Scientist: The target is fatty acid-binding protein, intestinal-like isoform X1, from Microcaecilia unicolor.

Its sequence is: MDFVGTWKLDRSENYEKLLEKMGVDEEKRKLAAHDNMKLKIKQNGKQFSVHESSVFRTIDINFTVTELLQYSLADGLELVGAWKLNGDIMEGEFTRKDNKKVLKTTREIVGGELVQTFSYEEVKAKRIFVRE

The starting antibody Fv is: VH: EVQLVQSGAEVKKPGESLKISCKGSGYTFTDHLIGWVRQMPGEGLEWLGIINPSDSDTKYSPSFQGQVTISVDKSINTAYLHWSSLKASDTAMYFCAREVTITTGTGEIFDWFDPWGQGTLVTVSS VL: EIQMTQSPSTLSASVGDRVTITCRASQSINLYLAWYQQKPGKAPKLLIYKASTLHSGVPSRFSASGSGTEFTLTISGLQPDDFATYYCQQDLIPPYAFGQGTKVEIK

This is the structural model for those sequences.
């Protein structure tokens, strides 16, 4: 599927509960639940560039499919993992450096929307983006 | 003094169960992960997995997933490695080790093993 | 999974020699590498963490360097106590793989 483009966060499901399970404090959880995040995604073969803009920060994330990526969340939580393509679905698996627990995530285009899923310690969430 | 003291050597037959132990002292047991490392006769070190004593969360090497179980009894500061059915290929020295973690001023997190237990030799032969 | 490869597998040296052991990672591990020393019948001991930092009590004849995919451990002025097997270990992401080891033997 074509992930390239500019995407704006439209809605979330259960994201605040996911963040609570991950240990994010209440003030940050509430901010994240009402965030107007934007993603600008570019692709060249297996290389991706994601410009992420949120209420917390603006960052650029560059990765190559299957290669390890180090990524820090806005609160400084360090993650290490990789993205892979499974058909039309981009699947990510990231290990927290602090406790070794795993955040699983997917990205998929469903009905013209970018649907990102999250799974952490049996809590599941979604964030759904529309094209801008 | 921080110490990890392991249970004594074991001689077993294939198909038998076994649980070996690693008791920590001299530190707050639940503050550090405990790892297990295998060393087959004449071979190198192999990382088996780690456990967080505070919540029993466990991570295994894929090579050993389903072959051994790592567990902890935090009330007696003891970690365990156990097999439900031993194989001759399980013959090895088994070490426990405490994971030490530092966080740098820039937020980088580094891990290593210090100290190690003295090792438990497990011999499985028919 | 990250694979760690050491070279050489075995090294013969005399007291006073300078020896160098190499460890290579299959992917970049930045500075997430530790070195251990193991003598026969004993548990490993930490020598180096964070690629180049000497652990407390380790003699200054031990040094280490490297980043990314290539790392070295150097013993300058080998002593009788240094005849042992040396292992590198990556600590970037589980499984925290070890190199296969380098045995340093008396010539």
């Amino acid at each position: 599927m074509d992930f390239v483009g500019t995407w704006k966060l439209d809605r979330s499901e259960n994201y605040e509960k996911l963040l609570e399970k991950m240990g994010v404090d209440e003030e940050k959880r509430k901010l994240a639940a009402h965030d107007n995040m934007k993603l600008k995604i570019k692709q060249n073969g297996k290389q991706f560039s994601v410009h992420e803009s949120s209420v917390f920060r603006t960052i650029d994330i560059n990765f190559t499919v299957t290669e390890l990526l180090q990524y820090s969340l806005a609160d400084g939580l360090e993650l290490v993992g990789a993205w892979k393509l499974n058909g039309d679905i981009m699947e990510g698996e990231f290990t927290r450096k602090d406790n070794k627990k795993v955040l699983k995530t997917t990205r998929e285009i469903v009905g013209g929307e970018l649907v990102q899923t999250f799974s952490y310690e049996e809590v599941k969430a979604k964030r759904i983006f529309v094209r801008e | 003094e921080v110490q990890l003291v392991q249970s004594g050597a074991e001689v077993k037959k294939p198909g038998e169960s076994l649980k070996i132990s690693c008791k920590g002292s001299g530190y707050t047991f639940t503050d550090h992960l405990i790892g297990w490392v295998r060393q087959m006769p004449g071979e190198g070190l192999e990382w088996l997995g780690i456990i967080n004593p505070s919540d029993s969360d466990t991570k295994y090497s894929p090579s050993f997933q389903g072959q051994v179980t790592i567990s902890v009894d935090k009330s007696i500061n003891t970690a365990y490695l156990h097999w439900s059915s031993l194989k001759a290929s399980d013959t090895a020295m088994y070490f426990c080790a405490r994971e030490v973690t530092i966080t740098t001023g820039t937020g980088e997190i580094f891990d290593w093993f210090d100290p190690w237990g003295q090792g438990t030799l497990v011999t499985v032969s028919s | 999974e990250i694979q760690m490869t050491q070279s050489p597998s075995t090294l013969s040296a005399s007291v006073g020699d300078r020896v160098t052991i190499t460890c290579r990672a299959s992917q970049s591990i930045n500075l997430y590498l530790a070195w251990y020393q193991q003598k026969p019948g004993k548990a490993p001991k930490l020598l180096i963490y964070k690629a180049s930092t000497l652990h407390s009590g380790v003699p200054s004849r031990f040094s280490a360097s490297g980043s990314g995919t290539e790392f070295t451990l150097t013993i300058s002025g080998l002593q009788p106590d240094d005849f042992a097997t040396y292992y590198c270990q990556q600590d970037l992401i589980p499984p925290y793989a070890f190199g296969q080891g380098t045995k340093v033997e008396i010539k």

All structures and binding outcomes here are computational estimates, and none has been measured.

Numbering each chain sequentially, with H: and L: for the antibody's heavy and light chains and no prefix for the target, what does H:L33W/H:E99Q/H:I109D do?

Colleague: It is predicted to destabilize the complex. H:Glu99 forms a salt bridge with Lys100, which neutral glutamine only grazes. H:Asp109 keeps the backbone hydrogen bond to Lys97 but loses isoleucine's packing against Lys97 and Asp98, while H:Trp33 still rests on Lys100. Either loss could matter, and the starting design remains the parent sequence.

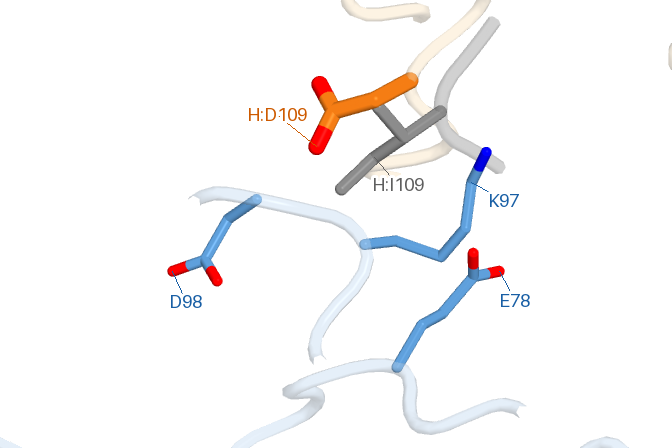
H:I109D is shown with the old side chain gray, the new one orange, and target residues Glu78, Lys97 and Asp98 blue. These views use one predicted model apiece and draw its polar contacts as dashes; the text counts only contacts that most of the models share.

Scientist: What about L:Y32S/L:I93T/L:Y96F?

Colleague: That mutant comes out far behind in the prediction. Serine scarcely reaches Lys97, where the L:Tyr32 ring lies, and L:Thr93 keeps Leu68 and Val80 but loses Thr95. L:Phe96 still meets Lys100. A salt bridge and two backbone hydrogen bonds to Lys97 also disappear, suggesting that the surrounding packing helps position this lysine.

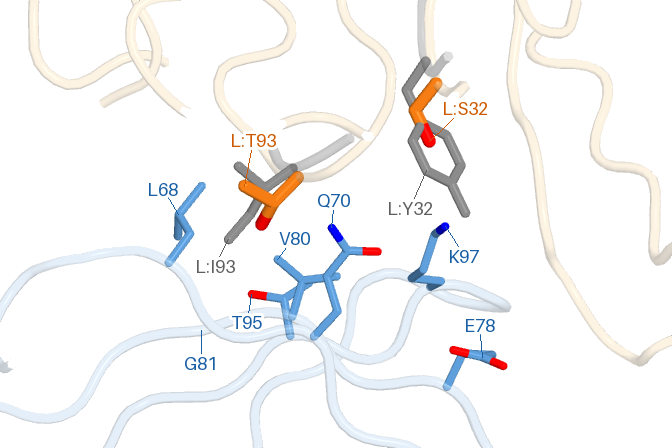
L:I93T/L:Y32S is shown with target residues including Leu68, Val80, Thr95 and Lys97.

Scientist: And H:I109W/L:N30K/L:Y96E?

Colleague: It underperforms badly in silico. In the parent sequence, H:Ile109 lies against Lys97 and Asp98, L:Asn30 hydrogen-bonds to Gln70, and L:Tyr96 touches Lys100. The mutant has no reliable binding geometry, so contacts cannot explain the result.

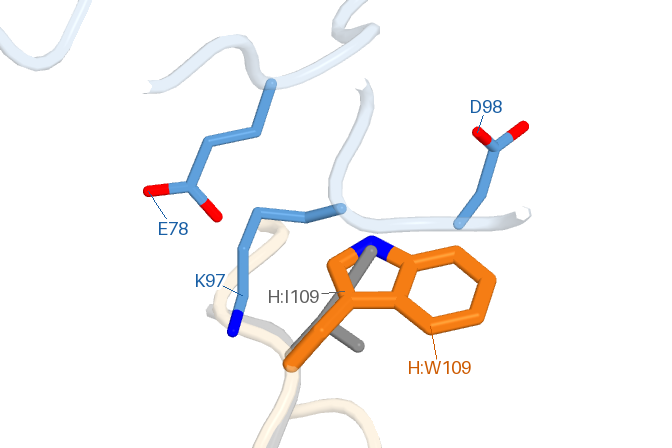
H:I109W appears beside the target's Glu78, Lys97 and Asp98.

Scientist: How does H:D111M/L:L92A/L:Y96E fare?

Colleague: It is predicted to stabilize the complex and becomes the parent sequence. H:Met111 trades aspartate's salt bridges with Lys97 and Lys100 for packing against both. The light chain now supplies charge: L:Glu96 pairs with Lys100, and L:Asp91 with Lys97. Lysine has a hydrocarbon stem and a charged tip, so this arrangement plausibly satisfies both parts. Meanwhile, L:Ala92 gives up leucine's packing on Gln70 and Val80 and its backbone bond to Lys97. The previous mutant also contains L:Y96E, so the accompanying mutations evidently matter.

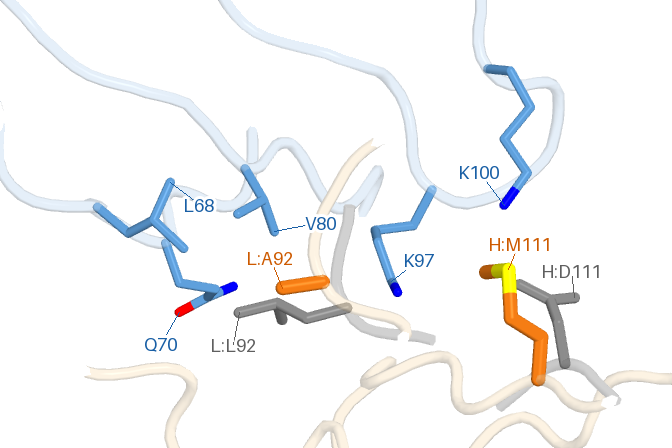
L:L92A/H:D111M is drawn with the target's Leu68, Gln70, Val80, Lys97 and Lys100.

Scientist: From there, what happens with H:L33W/H:E99I/L:P94N?

Colleague: It is predicted to be very harmful, and no dependable pose emerges. H:Leu33 and H:Glu99 both engage Lys100 in the parent sequence, while L:Pro94 only brushes it. Isoleucine cannot replace the salt bridge, which is one possible cause.

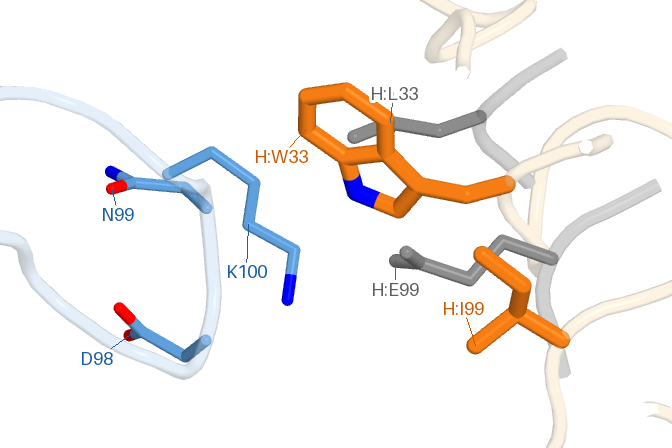
H:L33W/H:E99I is shown near the target's Asp98, Asn99 and Lys100.

Scientist: And H:L33S/H:E99S/L:I29V?

Colleague: This also falls far behind in the prediction, with its placement uncertain. Small, neutral serines would offer Lys100 neither leucine's nonpolar surface nor glutamate's charge. L:Ile29 hardly contacts Leu68, though an effect of valine cannot be excluded.

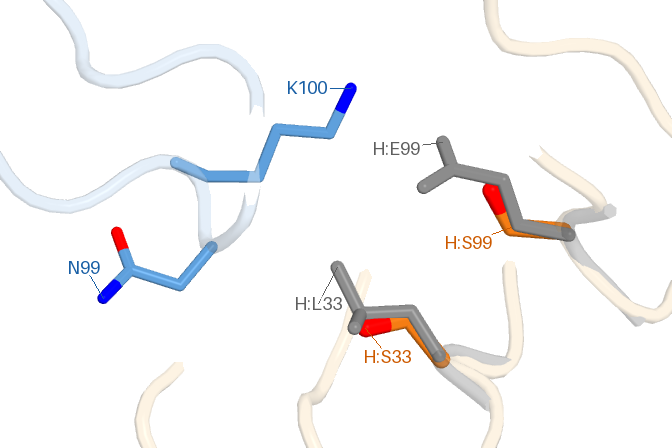
H:L33S/H:E99S is overlaid on the parent pose beside the target's Asn99 and Lys100.

Scientist: What does H:K59R/H:G107R/L:Y32F give?

Colleague: It underperforms in silico, despite new contacts. H:Arg59 replaces packing on Lys100 with hydrogen bonds to that residue's backbone and Thr95, and H:Arg107 reaches the Asp75 backbone. However, L:Phe32 loses tyrosine's hydrogen bond to Glu78, the L:Asp91 salt bridge to Lys97 breaks, and H:Asp57 approaches the like-charged Glu121. These costs may outweigh the gains.

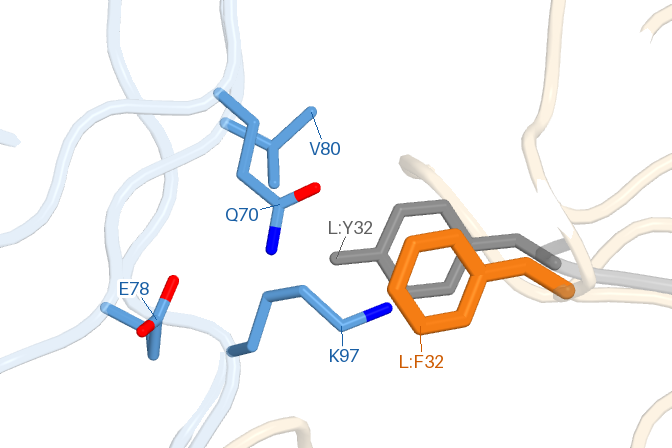
L:Y32F appears with the target's Gln70, Glu78, Val80 and Lys97.

Scientist: How about H:K59T/H:I109D/L:D91V?

Colleague: It is predicted to destabilize the complex greatly, leaving no trustworthy pose. Valine removes the charge that L:Asp91 offers Lys97, and the other mutations replace side chains lying against Lys100, Lys97 and Asp98. Both lysines may lose support at once.

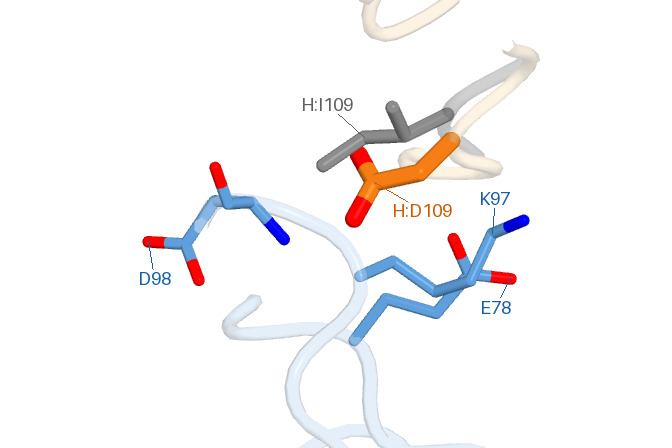
H:I109D is superimposed on the parent pose near the target's Glu78, Lys97 and Asp98.

Scientist: What is the result for H:D55E/L:P94S/L:E96D?

Colleague: It comes out behind in the prediction. H:Glu55 keeps aspartate's charge but loses the salt bridge to Lys101, suggesting that side-chain length matters there. L:Asp96 still pairs with Lys100, and L:Ser94 adds hydrogen bonds to Thr95 and Lys100, which proline only skims. Some packing on Leu68, Asp98 and Lys100 is lost elsewhere.

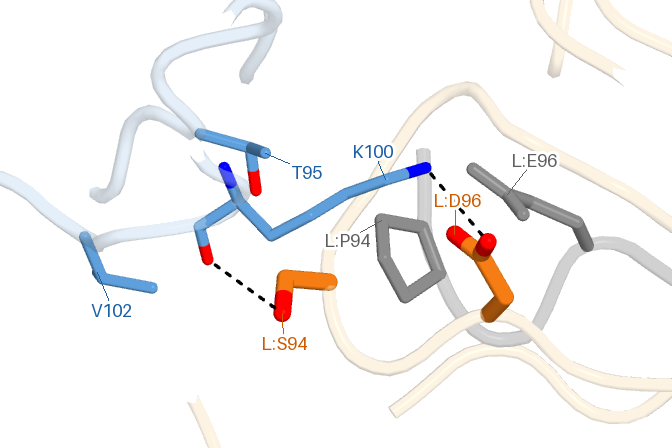
L:P94S/L:E96D is drawn beside the target's Thr95, Lys100 and Val102.

Scientist: And H:L33I/H:D55K/L:S28A?

Colleague: This set is predicted to be harmful. H:Ile33 meets Lys100 as leucine does, and L:Ala28, like serine, stays at the fringe of Leu68. The clearest change is that H:Lys55 reverses the charge and forfeits the Lys101 salt bridge, making it the likeliest cause.

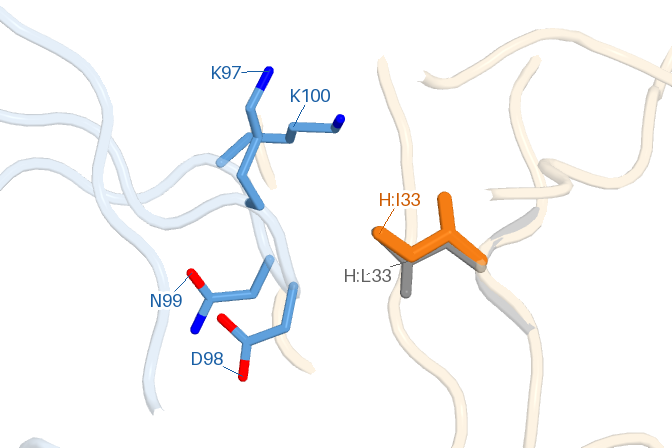
H:L33I is shown near the target's Lys97, Asp98, Asn99 and Lys100, with the parent laid onto the mutant's pose.

Scientist: Where does H:I109L/L:D91T/L:I93F land?

Colleague: Far behind in the prediction, without a settled pose. Threonine cannot reproduce L:Asp91's salt bridge with Lys97. The other mutations stay hydrophobic but change shape, which might disturb the fit of H:Ile109 against Lys97 and Asp98, or of L:Ile93 against Leu68 and Val80.

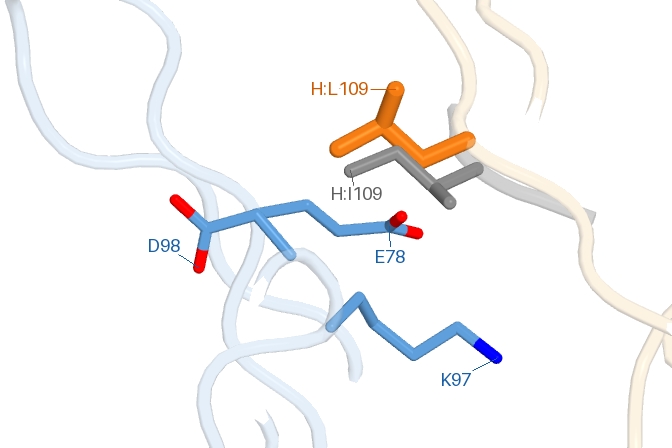
H:I109L is placed on the parent pose with the target's Glu78, Lys97 and Asp98.

Scientist: What about H:L33A/L:D91E/L:E96F?

Colleague: It underperforms severely in silico, and its new contacts cannot be assigned. Phenylalanine removes a charged partner of Lys100, and alanine trims the leucine beside that lysine. L:Glu91 remains acidic, but its extra length might not suit Lys97.

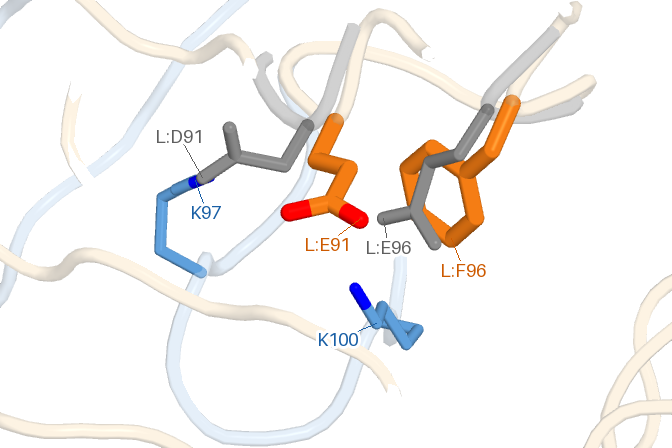
L:D91E/L:E96F is overlaid on the parent pose beside the target's Lys97 and Lys100.

Scientist: How does H:D55N/H:E108N/L:Q27L compare?

Colleague: It is predicted to destabilize the complex. H:Asn108 gains a hydrogen bond to Glu78, and L:Leu27 preserves glutamine's contact with Leu68. But neutral H:Asn55 loses the Lys101 salt bridge, L:Ile2 and L:Ile93 come off Leu68, and H:Lys59 comes off Lys100. The new bond apparently does not compensate.

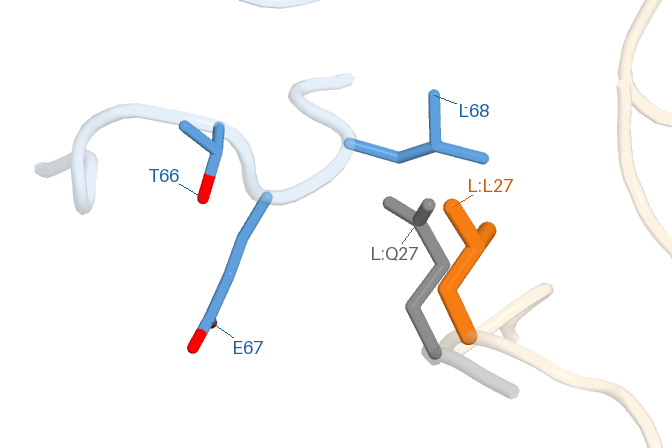
L:Q27L appears next to the target's Thr66, Glu67 and Leu68.

Scientist: And H:I109F/L:Y32L/L:D91F?

Colleague: That combination is predicted to be very harmful and cannot be positioned reliably. All three original residues contact Lys97. The replacements can form neither L:Asp91's salt bridge nor L:Tyr32's hydrogen bond to Glu78, and the new rings may crowd the lysine.

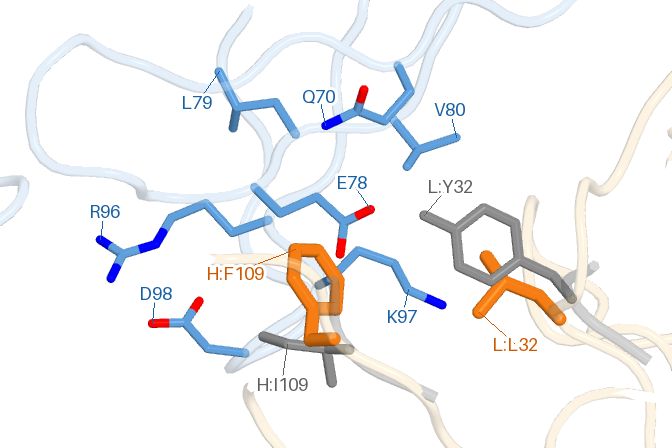
H:I109F/L:Y32L is laid onto the parent pose among target residues including Glu78, Val80, Lys97 and Asp98.

Scientist: What follows from H:E99A/L:D91N/L:E96P?

Colleague: The complex is predicted to be strongly destabilized, with no credible pose. H:Glu99 and L:Glu96 pair with Lys100 in the parent sequence, and L:Asp91 with Lys97. Removing all three charges probably leaves the lysines poorly matched, and proline may also distort CDR-L3.

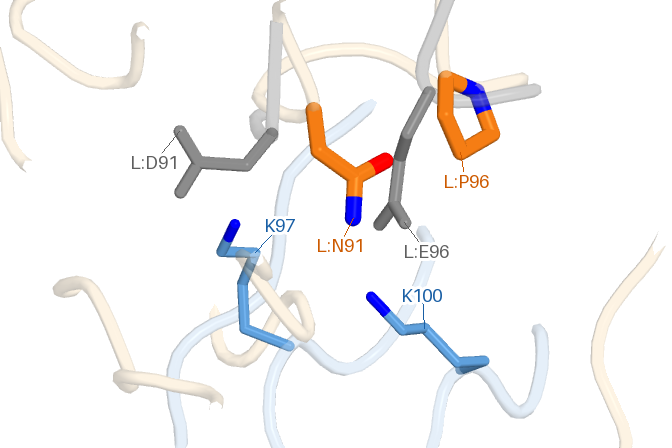
L:D91N/L:E96P is set on the parent pose with the target's Lys97 and Lys100.

Scientist: How about H:G107R/H:I109V/L:A92V?

Colleague: It underperforms by a wide margin in silico. H:Arg107, like glycine, only skims Gly76 and Glu78. H:Val109 loses the Asp98 contact and backbone bonds to Glu78 and Lys97, while L:Val92 gains Val80 packing and a backbone bond to Lys97. Perhaps more importantly, H:Met111 leaves Lys100 and the L:Asp91 salt bridge breaks.

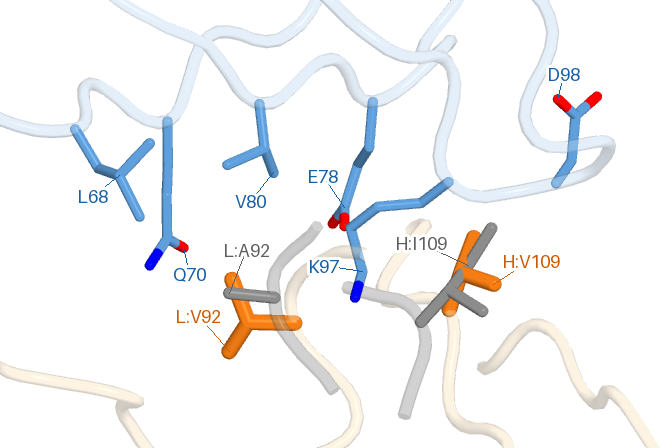
H:I109V/L:A92V is shown with target residues including Glu78, Val80, Lys97 and Asp98.

Scientist: What does L:N30G/L:Y32F/L:I93L do?

Colleague: It outperforms the parent sequence in silico and is carried forward. L:Phe32 gives up the Glu78 hydrogen bond but adds Gln70 to its packing on Val80 and Lys97. L:Leu93 reaches Thr95 as well as Leu68 and Val80. Neither L:Asn30 nor its glycine replacement holds a lasting contact. H:Ile109 loses its backbone bonds but now rests against Glu78. Broader packing may explain the gain, although L:Y32F also occurs in a losing mutant and cannot take the credit alone.

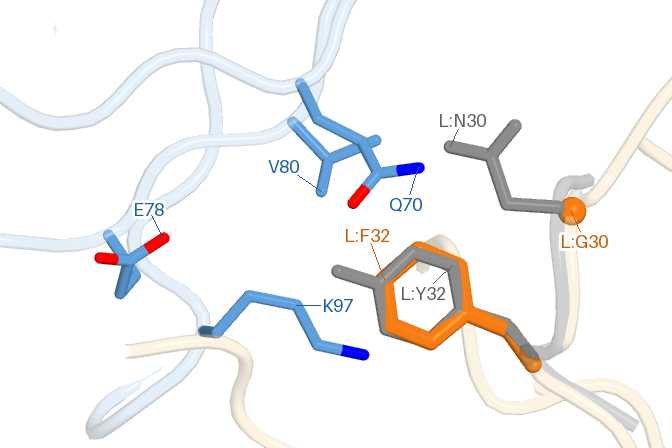
L:Y32F/L:N30G is drawn with the target's Gln70, Glu78, Val80 and Lys97.

Scientist: Which design is best overall?

Colleague: This one, which carries H:D111M/L:N30G/L:Y32F/L:L92A/L:I93L/L:Y96E. It comes out ahead of the starting design in the prediction, with a confidently modelled interface.

Its sequence is: VH: EVQLVQSGAEVKKPGESLKISCKGSGYTFTDHLIGWVRQMPGEGLEWLGIINPSDSDTKYSPSFQGQVTISVDKSINTAYLHWSSLKASDTAMYFCAREVTITTGTGEIFMWFDPWGQGTLVTVSS VL: EIQMTQSPSTLSASVGDRVTITCRASQSIGLFLAWYQQKPGKAPKLLIYKASTLHSGVPSRFSASGSGTEFTLTISGLQPDDFATYYCQQDALPPEAFGQGTKVEIK

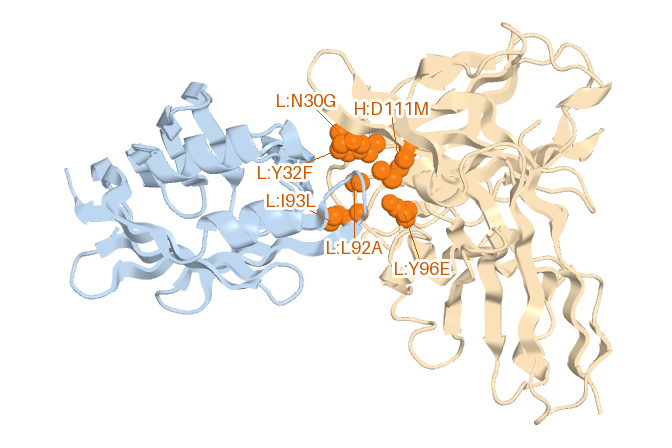
The whole final complex shows the target in pale blue, the binder in pale orange, and side chains that differ from the start as orange spheres.

Scientist: So what does this target want from a binder?

Colleague: The predictions favor acidic partners for three target lysines: L:Asp91 for Lys97, H:Glu99 and L:Glu96 for Lys100, and H:Asp55 and H:Asp57 for Lys101. They also favor nonpolar side chains around the first two, with H:Ile109 and L:Phe32 against Lys97, H:Leu33, H:Ile50 and L:Pro94 against Lys100, and H:Met111 spanning both. Nearby, a hydrophobic residue such as L:Leu93 covers Leu68, Val80 and Thr95.

They argue against replacing L:Asp91, H:Glu99, H:Asp55 or H:Ile109. Every mutant that does so falls behind, even with a similar side chain, though none isolates a single mutation. Above all, they favor keeping the lysines both paired and packed over adding hydrogen bonds at the edges.